Biochemist: The target is an archaeal Nudix hydrolase domain-containing protein, or possibly one domain of it: MHRVVSKVMIVNSDNHVLMAKVSRGFFTGYWTLPGGFVDYGEHPREAAVREAMEELGVDIAIDDPKGETGDAFGENDGAIIREEVFNDDGINWVSFTYRCKGEFRDDELIPKNDEIEEARWFTKSEALKVAVSIFDIEAIQKSL

The starting design is a 63-residue minibinder: MSLADYSREELKELLKYLGENKTASEVKEYLEDFDDEEDERNYFLMFVLEYRRSGGKYNPFDR

The two are predicted to dock like this:
Amino acid sequence: MHRVVSKVMIVNSDNHVLMAKVSRGFFTGYWTLPGGFVDYGEHPREAAVREAMEELGVDIAIDDPKGETGDAFGENDGAIIREEVFNDDGINWVSFTYRCKGEFRDDELIPKNDEIEEARWFTKSEALKVAVSIFDIEAIQKSL
Amino acid sequence: MSLADYSREELKELLKYLGENKTASEVKEYLEDFDDEEDERNYFLMFVLEYRRSGGKYNPFDR
């Protein structure tokens, strides 16, 4: 079994990260980085962009992940900040986390589906207090 | 029965039980009996795998 998940850490000029509060399922009421499963025929970067629009109502741009994201010479607003593969008993789980810049007012944060109740900007400290997935925690610790 | 019907404490204990007592394939099979959507069951499986990989240190329902 293979599952591919794509997530994105959207960061504004104040170095705050955009997080989404889950509104359904067993994880209702928890805060996560926006993201979801990669669809058939979809690039993980494309999935992150689609999920951001569906979950937060925001139109983001993620740079090319081929090593040219951000810049080639040390400054990096680059797309990929984490790649992870689980293999456990023949179950493969692949996860990508992207970073991008975004400036959105609170009244522009409008979830377009029933999976997310609300979106909010968090400082690094606040985000670490509410994040529950080890992958979200690691992305925030290392790249925010 | 749905995983969404479980309390936070019940989910914490279920995740710990599955992570400590079953192989990943057995966990996947166990979760197939729940009424949840496939994506929801797959997310719960992922959290079980995170628990296992961390040696029992990361349970999302502890936070």

Where do they meet?

Structural biologist: The binder's third helix lies across target strands bearing R3, F37, F86 and W93. Nearby are the target's aromatic loop residues F26 and F27, along with Y30, an acidic edge at E84, D88 and D89, and the stretch from L128 to E138. All structures and binding effects here are computed rather than measured, so they may be mistaken.

Biochemist: What does D to L at binder position 39 do?

Structural biologist: It ranks lower. Both side chains rest against target F37 from the third helix, so the contacts don't explain the drop. The site may prefer a small or acidic residue.

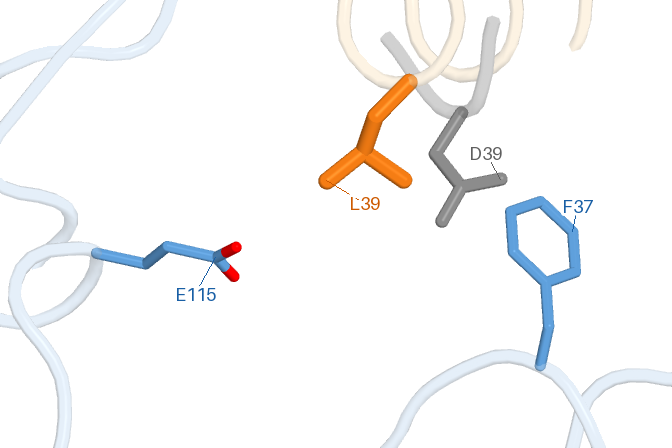
D to L at position 39 beside target F37 and E115, with the old side chain gray, the new one orange and target residues blue. The close-ups each come from a single predicted structure, whose polar contacts are dashed; the discussion ignores those that don't recur across predictions.

Biochemist: And R to M at position 8, in the first helix?

Structural biologist: The modelled interface deteriorates. Arginine hydrogen-bonds to target Y30, whereas methionine only leans on it, and binder P60 and F61 lose contact with target V132 and Y30, respectively. The bond may help organize this corner.

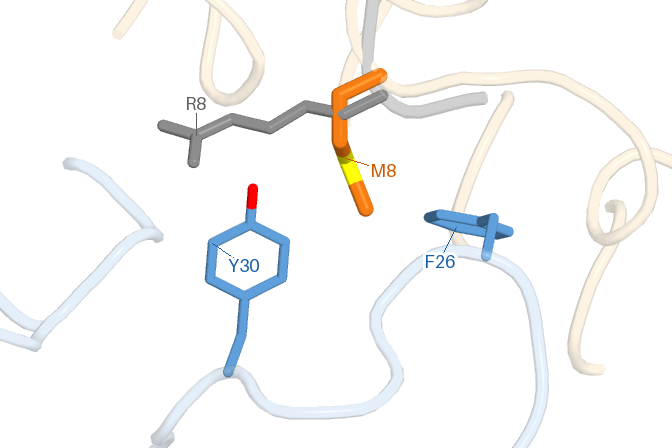
R to M at position 8, with target F26 and Y30.

Biochemist: What about F to Y at position 44?

Structural biologist: That is predicted to be harmless. Either ring meets target F26, and the added hydroxyl finds no partner on the target. Some packing appears elsewhere, while binder E50 loses its hydrogen bond to target S133. The starting design remains the current lead.

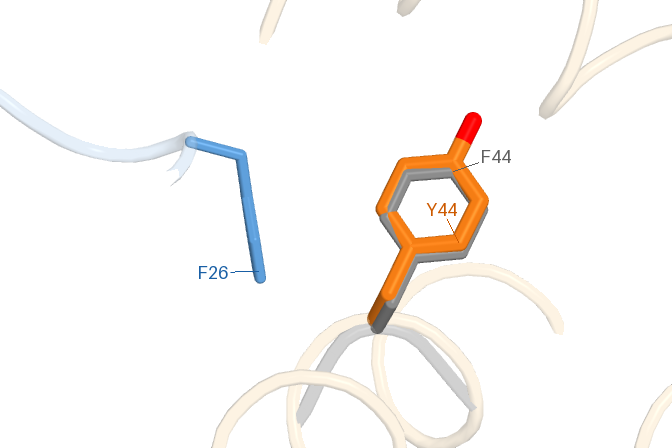
F to Y at position 44, with target F26.

Biochemist: Suppose we combine D to G at position 39 with Y to K at position 58?

Structural biologist: This mutant ranks lower. Glycine hardly reaches target F37 and generally destabilizes helices. Lysine, in the binder's final loop, still contacts target I134, but the E50 bond to target S133 disappears. Either mutation could be responsible.

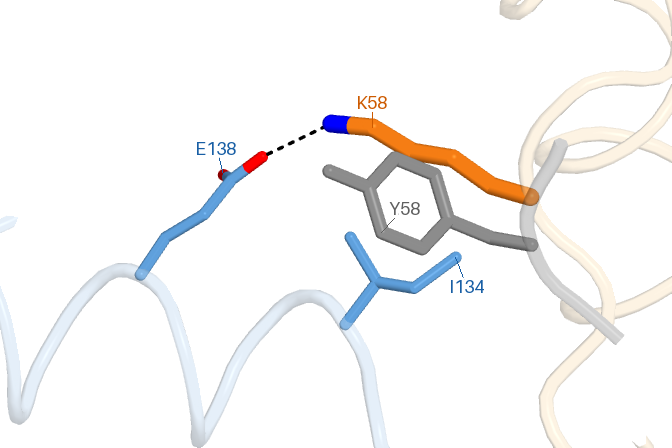
Y to K at position 58, with target I134 and E138.

Biochemist: How does R to K at position 53 fare?

Structural biologist: The ranking hardly moves. Lysine keeps the salt bridge to target E84 while giving up contact with F86, suggesting that either positive side chain can serve. The lead keeps arginine.

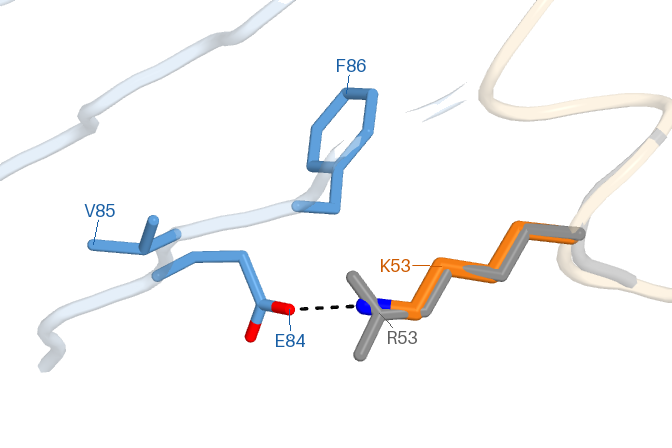
R to K at position 53, with target E84, V85 and F86.

Biochemist: Take Y to L at position 43 with P to F at position 60.

Structural biologist: The pair is predicted to be harmful. Leucine keeps target F26 but trades F37 for F27. Phenylalanine adds target Y30 and S133 to proline's contacts, yet binder F47 loses target F27 and S133, and E50 loses its S133 bond. Crowding is plausible, though neither mutation is isolated.

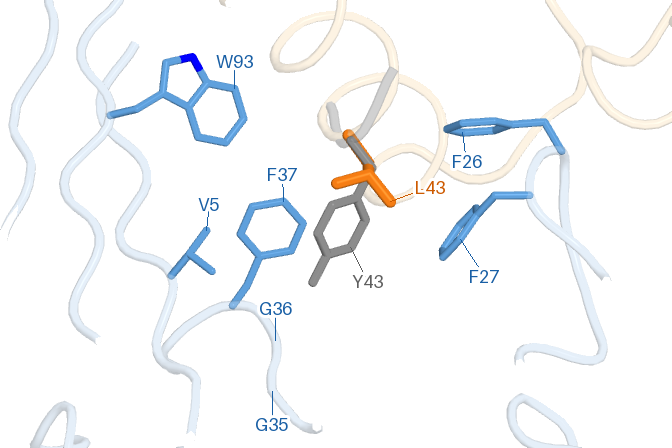
Y to L at position 43, with target residues including F26, F27 and F37.

Biochemist: What happens with F to D at position 61?

Structural biologist: It ranks far lower, and no reliable bound arrangement emerges. The original loop phenylalanine nestles against target F26, F27 and Y30. A small, charged carboxylate is probably a poor substitute among those rings.

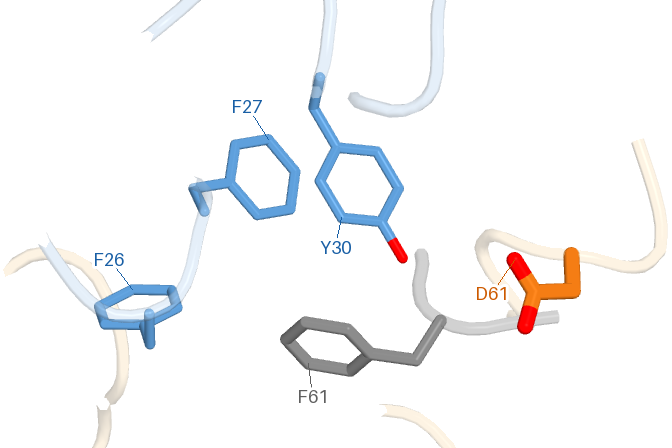
F to D at position 61, laid onto the earlier design's pose, with target F26, F27 and Y30.

Biochemist: And Y to L at position 58?

Structural biologist: The predicted effect is neutral, so the lead stays. Leucine covers target I134 as tyrosine does, which suggests this contact needs no aromatic ring.

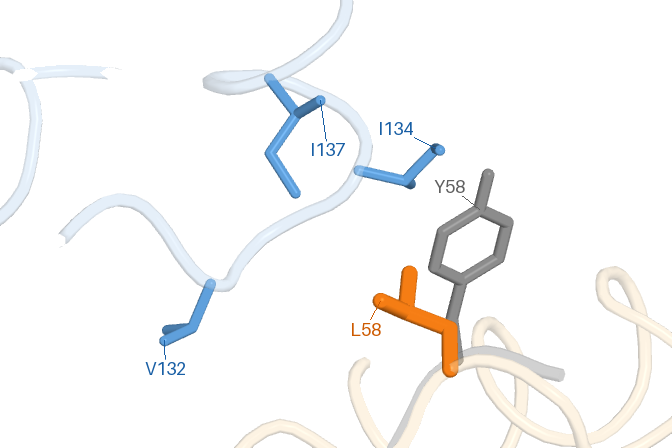
Y to L at position 58, with target V132, I134 and I137.

Biochemist: What about A to V at position 24, in the second helix?

Structural biologist: The modelled interface deteriorates. Alanine touches target D88; valine also reaches D89 and I91 and gains a backbone hydrogen bond to D89. However, binder S25 loses its bond to D89's backbone. Branched bulk may fit awkwardly against this acidic turn, despite the added contacts.

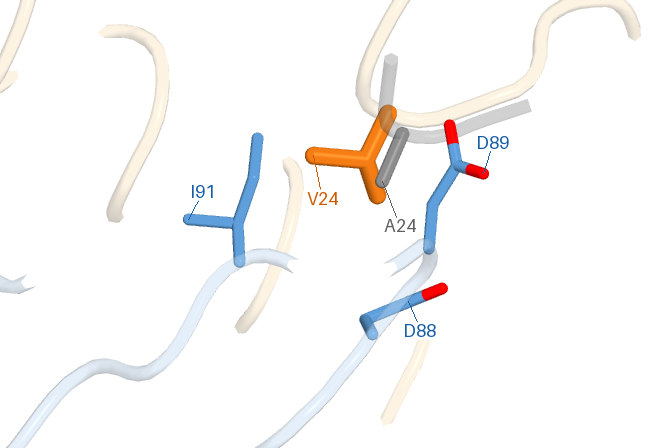
A to V at position 24, with target D88, D89 and I91.

Biochemist: How about R to W at position 52?

Structural biologist: It ranks higher and becomes the current lead. A salt bridge to target D88 gives way to packing against target F86. Binder A24 also shifts from D88 to F86 and gains a backbone bond to D89, although S25 loses a bond there. Covering an aromatic surface may be worth more than an exposed charge pair.

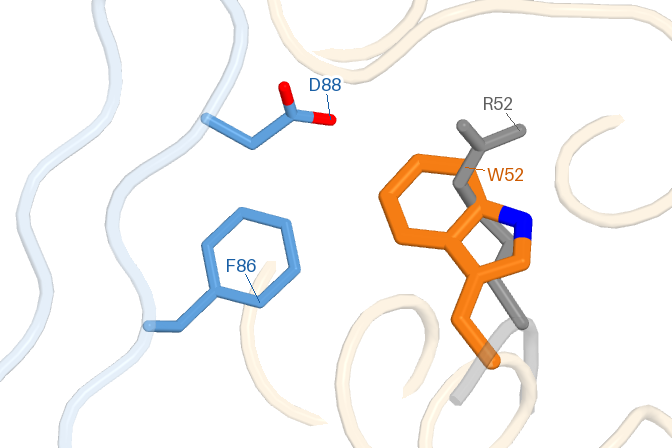
R to W at position 52, with target F86 and D88.

Biochemist: On that lead, what do E to Q at position 40 and Y to M at position 43 do?

Structural biologist: Together they are predicted to be harmless. Glutamate only grazes the target loop, whereas glutamine rests on F26 and hydrogen-bonds to its backbone. Methionine keeps target F26 and exchanges F37 for F27. The new bond brings no net gain, and neither mutation is kept.

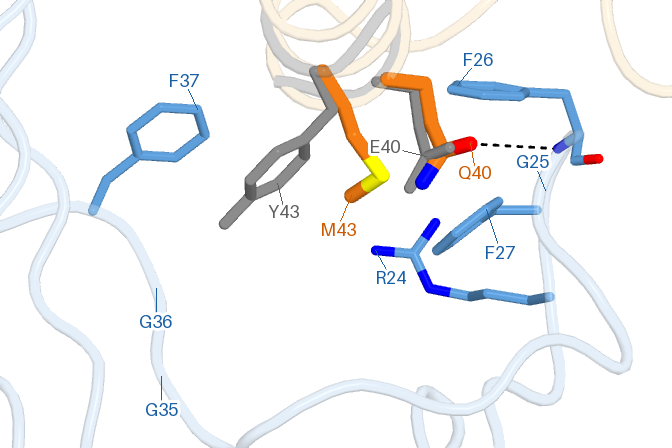
E to Q at position 40 and Y to M at position 43, with target residues including F26, F27 and F37.

Biochemist: And Y to I at position 43 alone?

Structural biologist: It ranks level with the current lead. Isoleucine likewise keeps target F26 and swaps F37 for F27, while binder F47 loses target F27 and S133. The tyrosine ring seems dispensable.

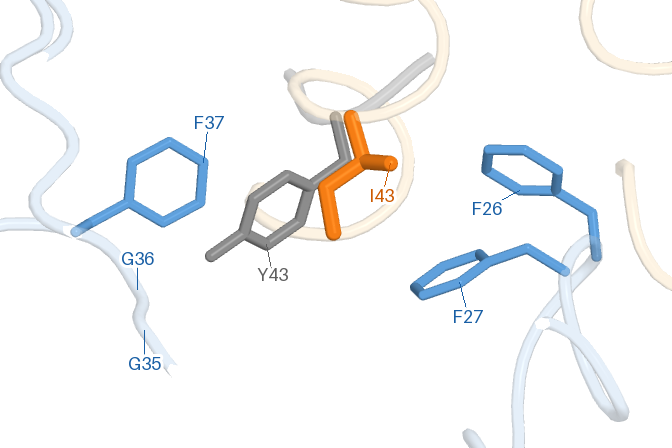
Y to I at position 43, with target residues including F26, F27 and F37.

Biochemist: Consider R to H at position 8 with E to Y at position 26.

Structural biologist: The modelled interface deteriorates sharply, leaving no trustworthy placement of the binder. In the lead, R8 bonds to and lies against target Y30, while binder E26 merely brushes target D89. Shorter histidine may not reach Y30, consistent with methionine's poor showing without that bond, but the tyrosine could also contribute.

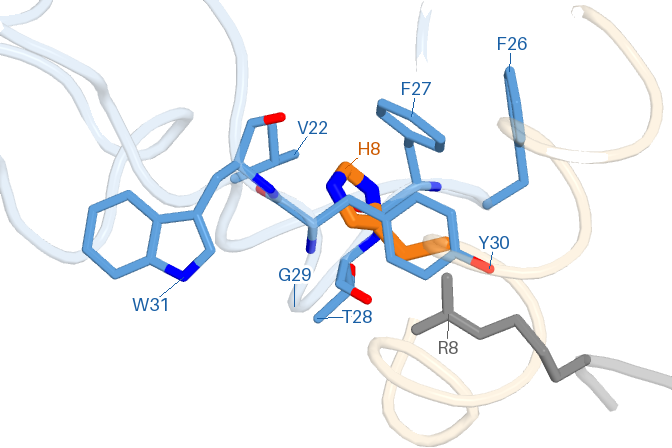
R to H at position 8, laid onto the earlier design's pose, with target residues including F26, F27 and Y30.

Biochemist: What about Y to M at position 43 with S to T at position 54?

Structural biologist: The ranking is essentially unchanged, as is the lead. Methionine again contacts target F26 and F27. Serine and threonine both scarcely reach target I134, so the extra methyl probably has little to do.

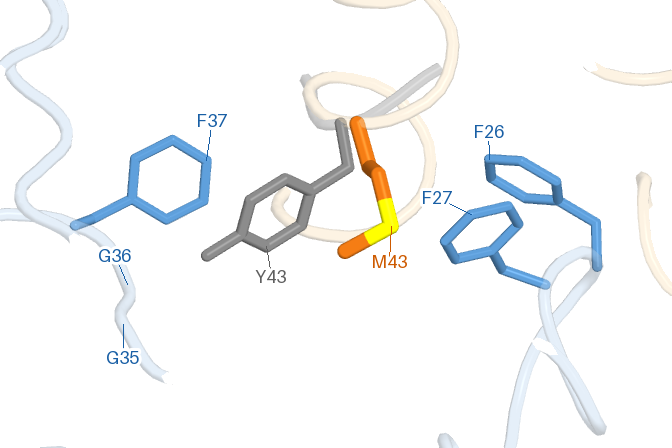
Y to M at position 43, with target residues including F26, F27 and F37.

Biochemist: And F to L at position 44 with R to L at position 63?

Structural biologist: That combination is predicted to be harmful. L44 still meets target F26, but L63 has no lasting hold on the target. The terminal arginine hydrogen-bonds to the backbone of target L128 and A131, which leucine's side chain cannot do. That loss is a likely cause, though position 44 may share the blame.

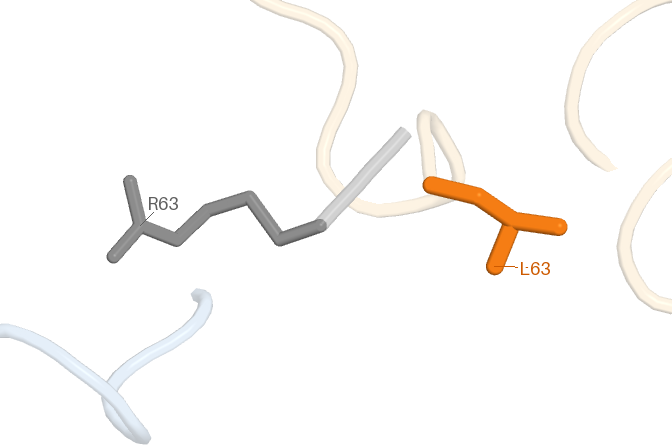
R to L at position 63, with the old binder laid onto the new pose and no target residue near enough to draw.

Biochemist: What comes of Y to V at position 43 with M to Q at position 46?

Structural biologist: The modelled interface improves, making this the current lead. Valine contacts target F26 and F27 instead of F26 and F37, and glutamine keeps methionine's contact with target W93 while adding F135. Binder E40 gains a salt bridge to target R24, and F47 exchanges target F27 and S133 for Y30. The helix may settle better, but the credit belongs to the pair.

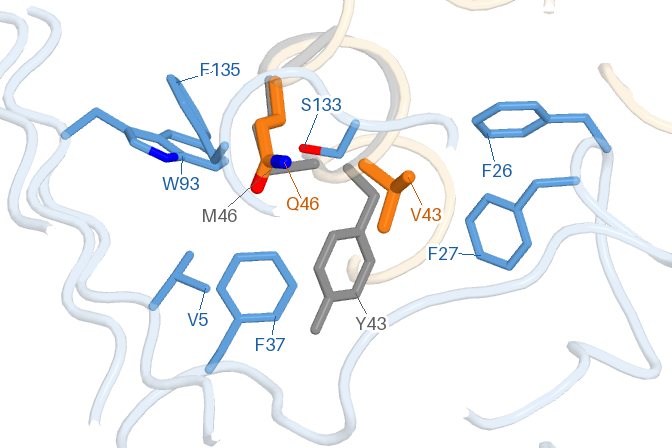
Y to V at position 43 and M to Q at position 46, with target residues including F26, F27, W93 and F135.

Biochemist: From there, what about V to L at position 43 with Q to M at position 46?

Structural biologist: The mutant ranks lower. Leucine loses target F27, methionine loses target F135, the E40 salt bridge goes, and F47 returns to its former partners. This supports the valine and glutamine combination without separating their contributions.

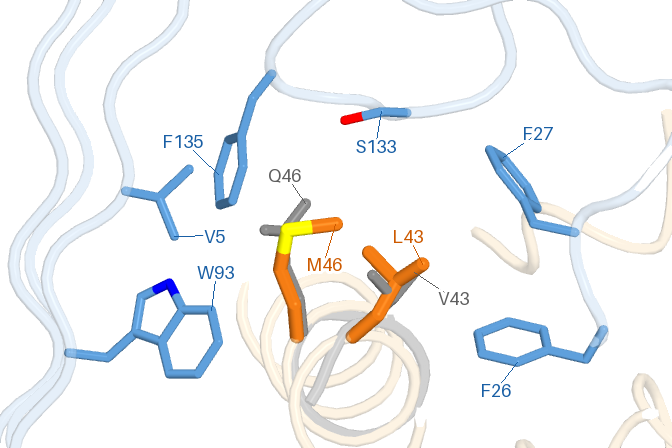
V to L at position 43 and Q to M at position 46, with target residues including F26, F27, W93 and F135.

Biochemist: And N to D at position 42?

Structural biologist: It is predicted to be helpful and is kept. Aspartate retains asparagine's contacts with target F37 and W93 and adds a salt bridge to target R3. Binder D39 also pairs with R3 as E38 lets go, and V43 reaches F37. A similarly sized, negative side chain apparently suits this basic spot.

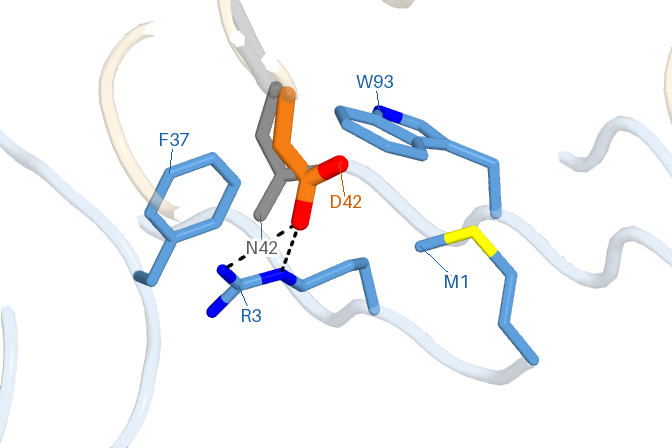
N to D at position 42, with target M1, R3, F37 and W93.

Biochemist: Which design comes out best overall?

Structural biologist: This last mutant, carrying D42, V43, Q46 and W52, ranks far higher than the start and has a confidently predicted interface: MSLADYSREELKELLKYLGENKTASEVKEYLEDFDDEEDERDVFLQFVLEYWRSGGKYNPFDR

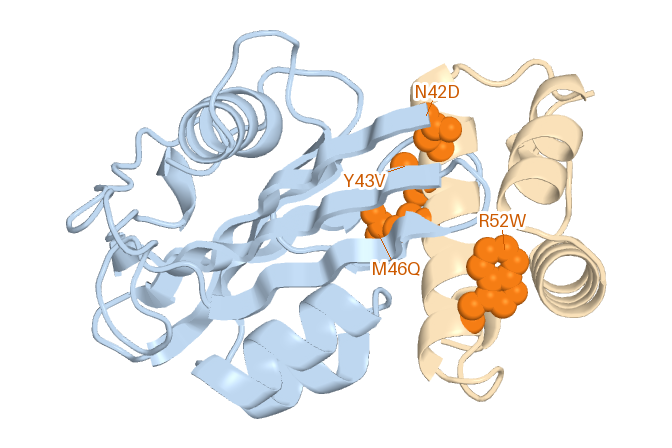
The final complex, with the target pale blue, the binder pale orange and side chains that differ from the start as orange spheres.

Biochemist: So what does this target want from a binder?

Structural biologist: The predictions favor aromatic packing with well-placed charges around it. Binder F61 belongs against target F26 and Y30, and W52 against F86. Acidic residues at binder positions 39 and 42 suit target R3, while position 53 accepts either arginine or lysine opposite E84. Keep R8 for target Y30 and, less certainly, R63 for the target backbone near A131. V43 and Q46 are favored together, and position 58 accepts tyrosine or leucine against target I134.

The predictions discourage aspartate at position 61, leucine at 39, methionine at 8 and valine at 24. Extra contacts alone are a poor guide, especially when neighboring residues lose theirs.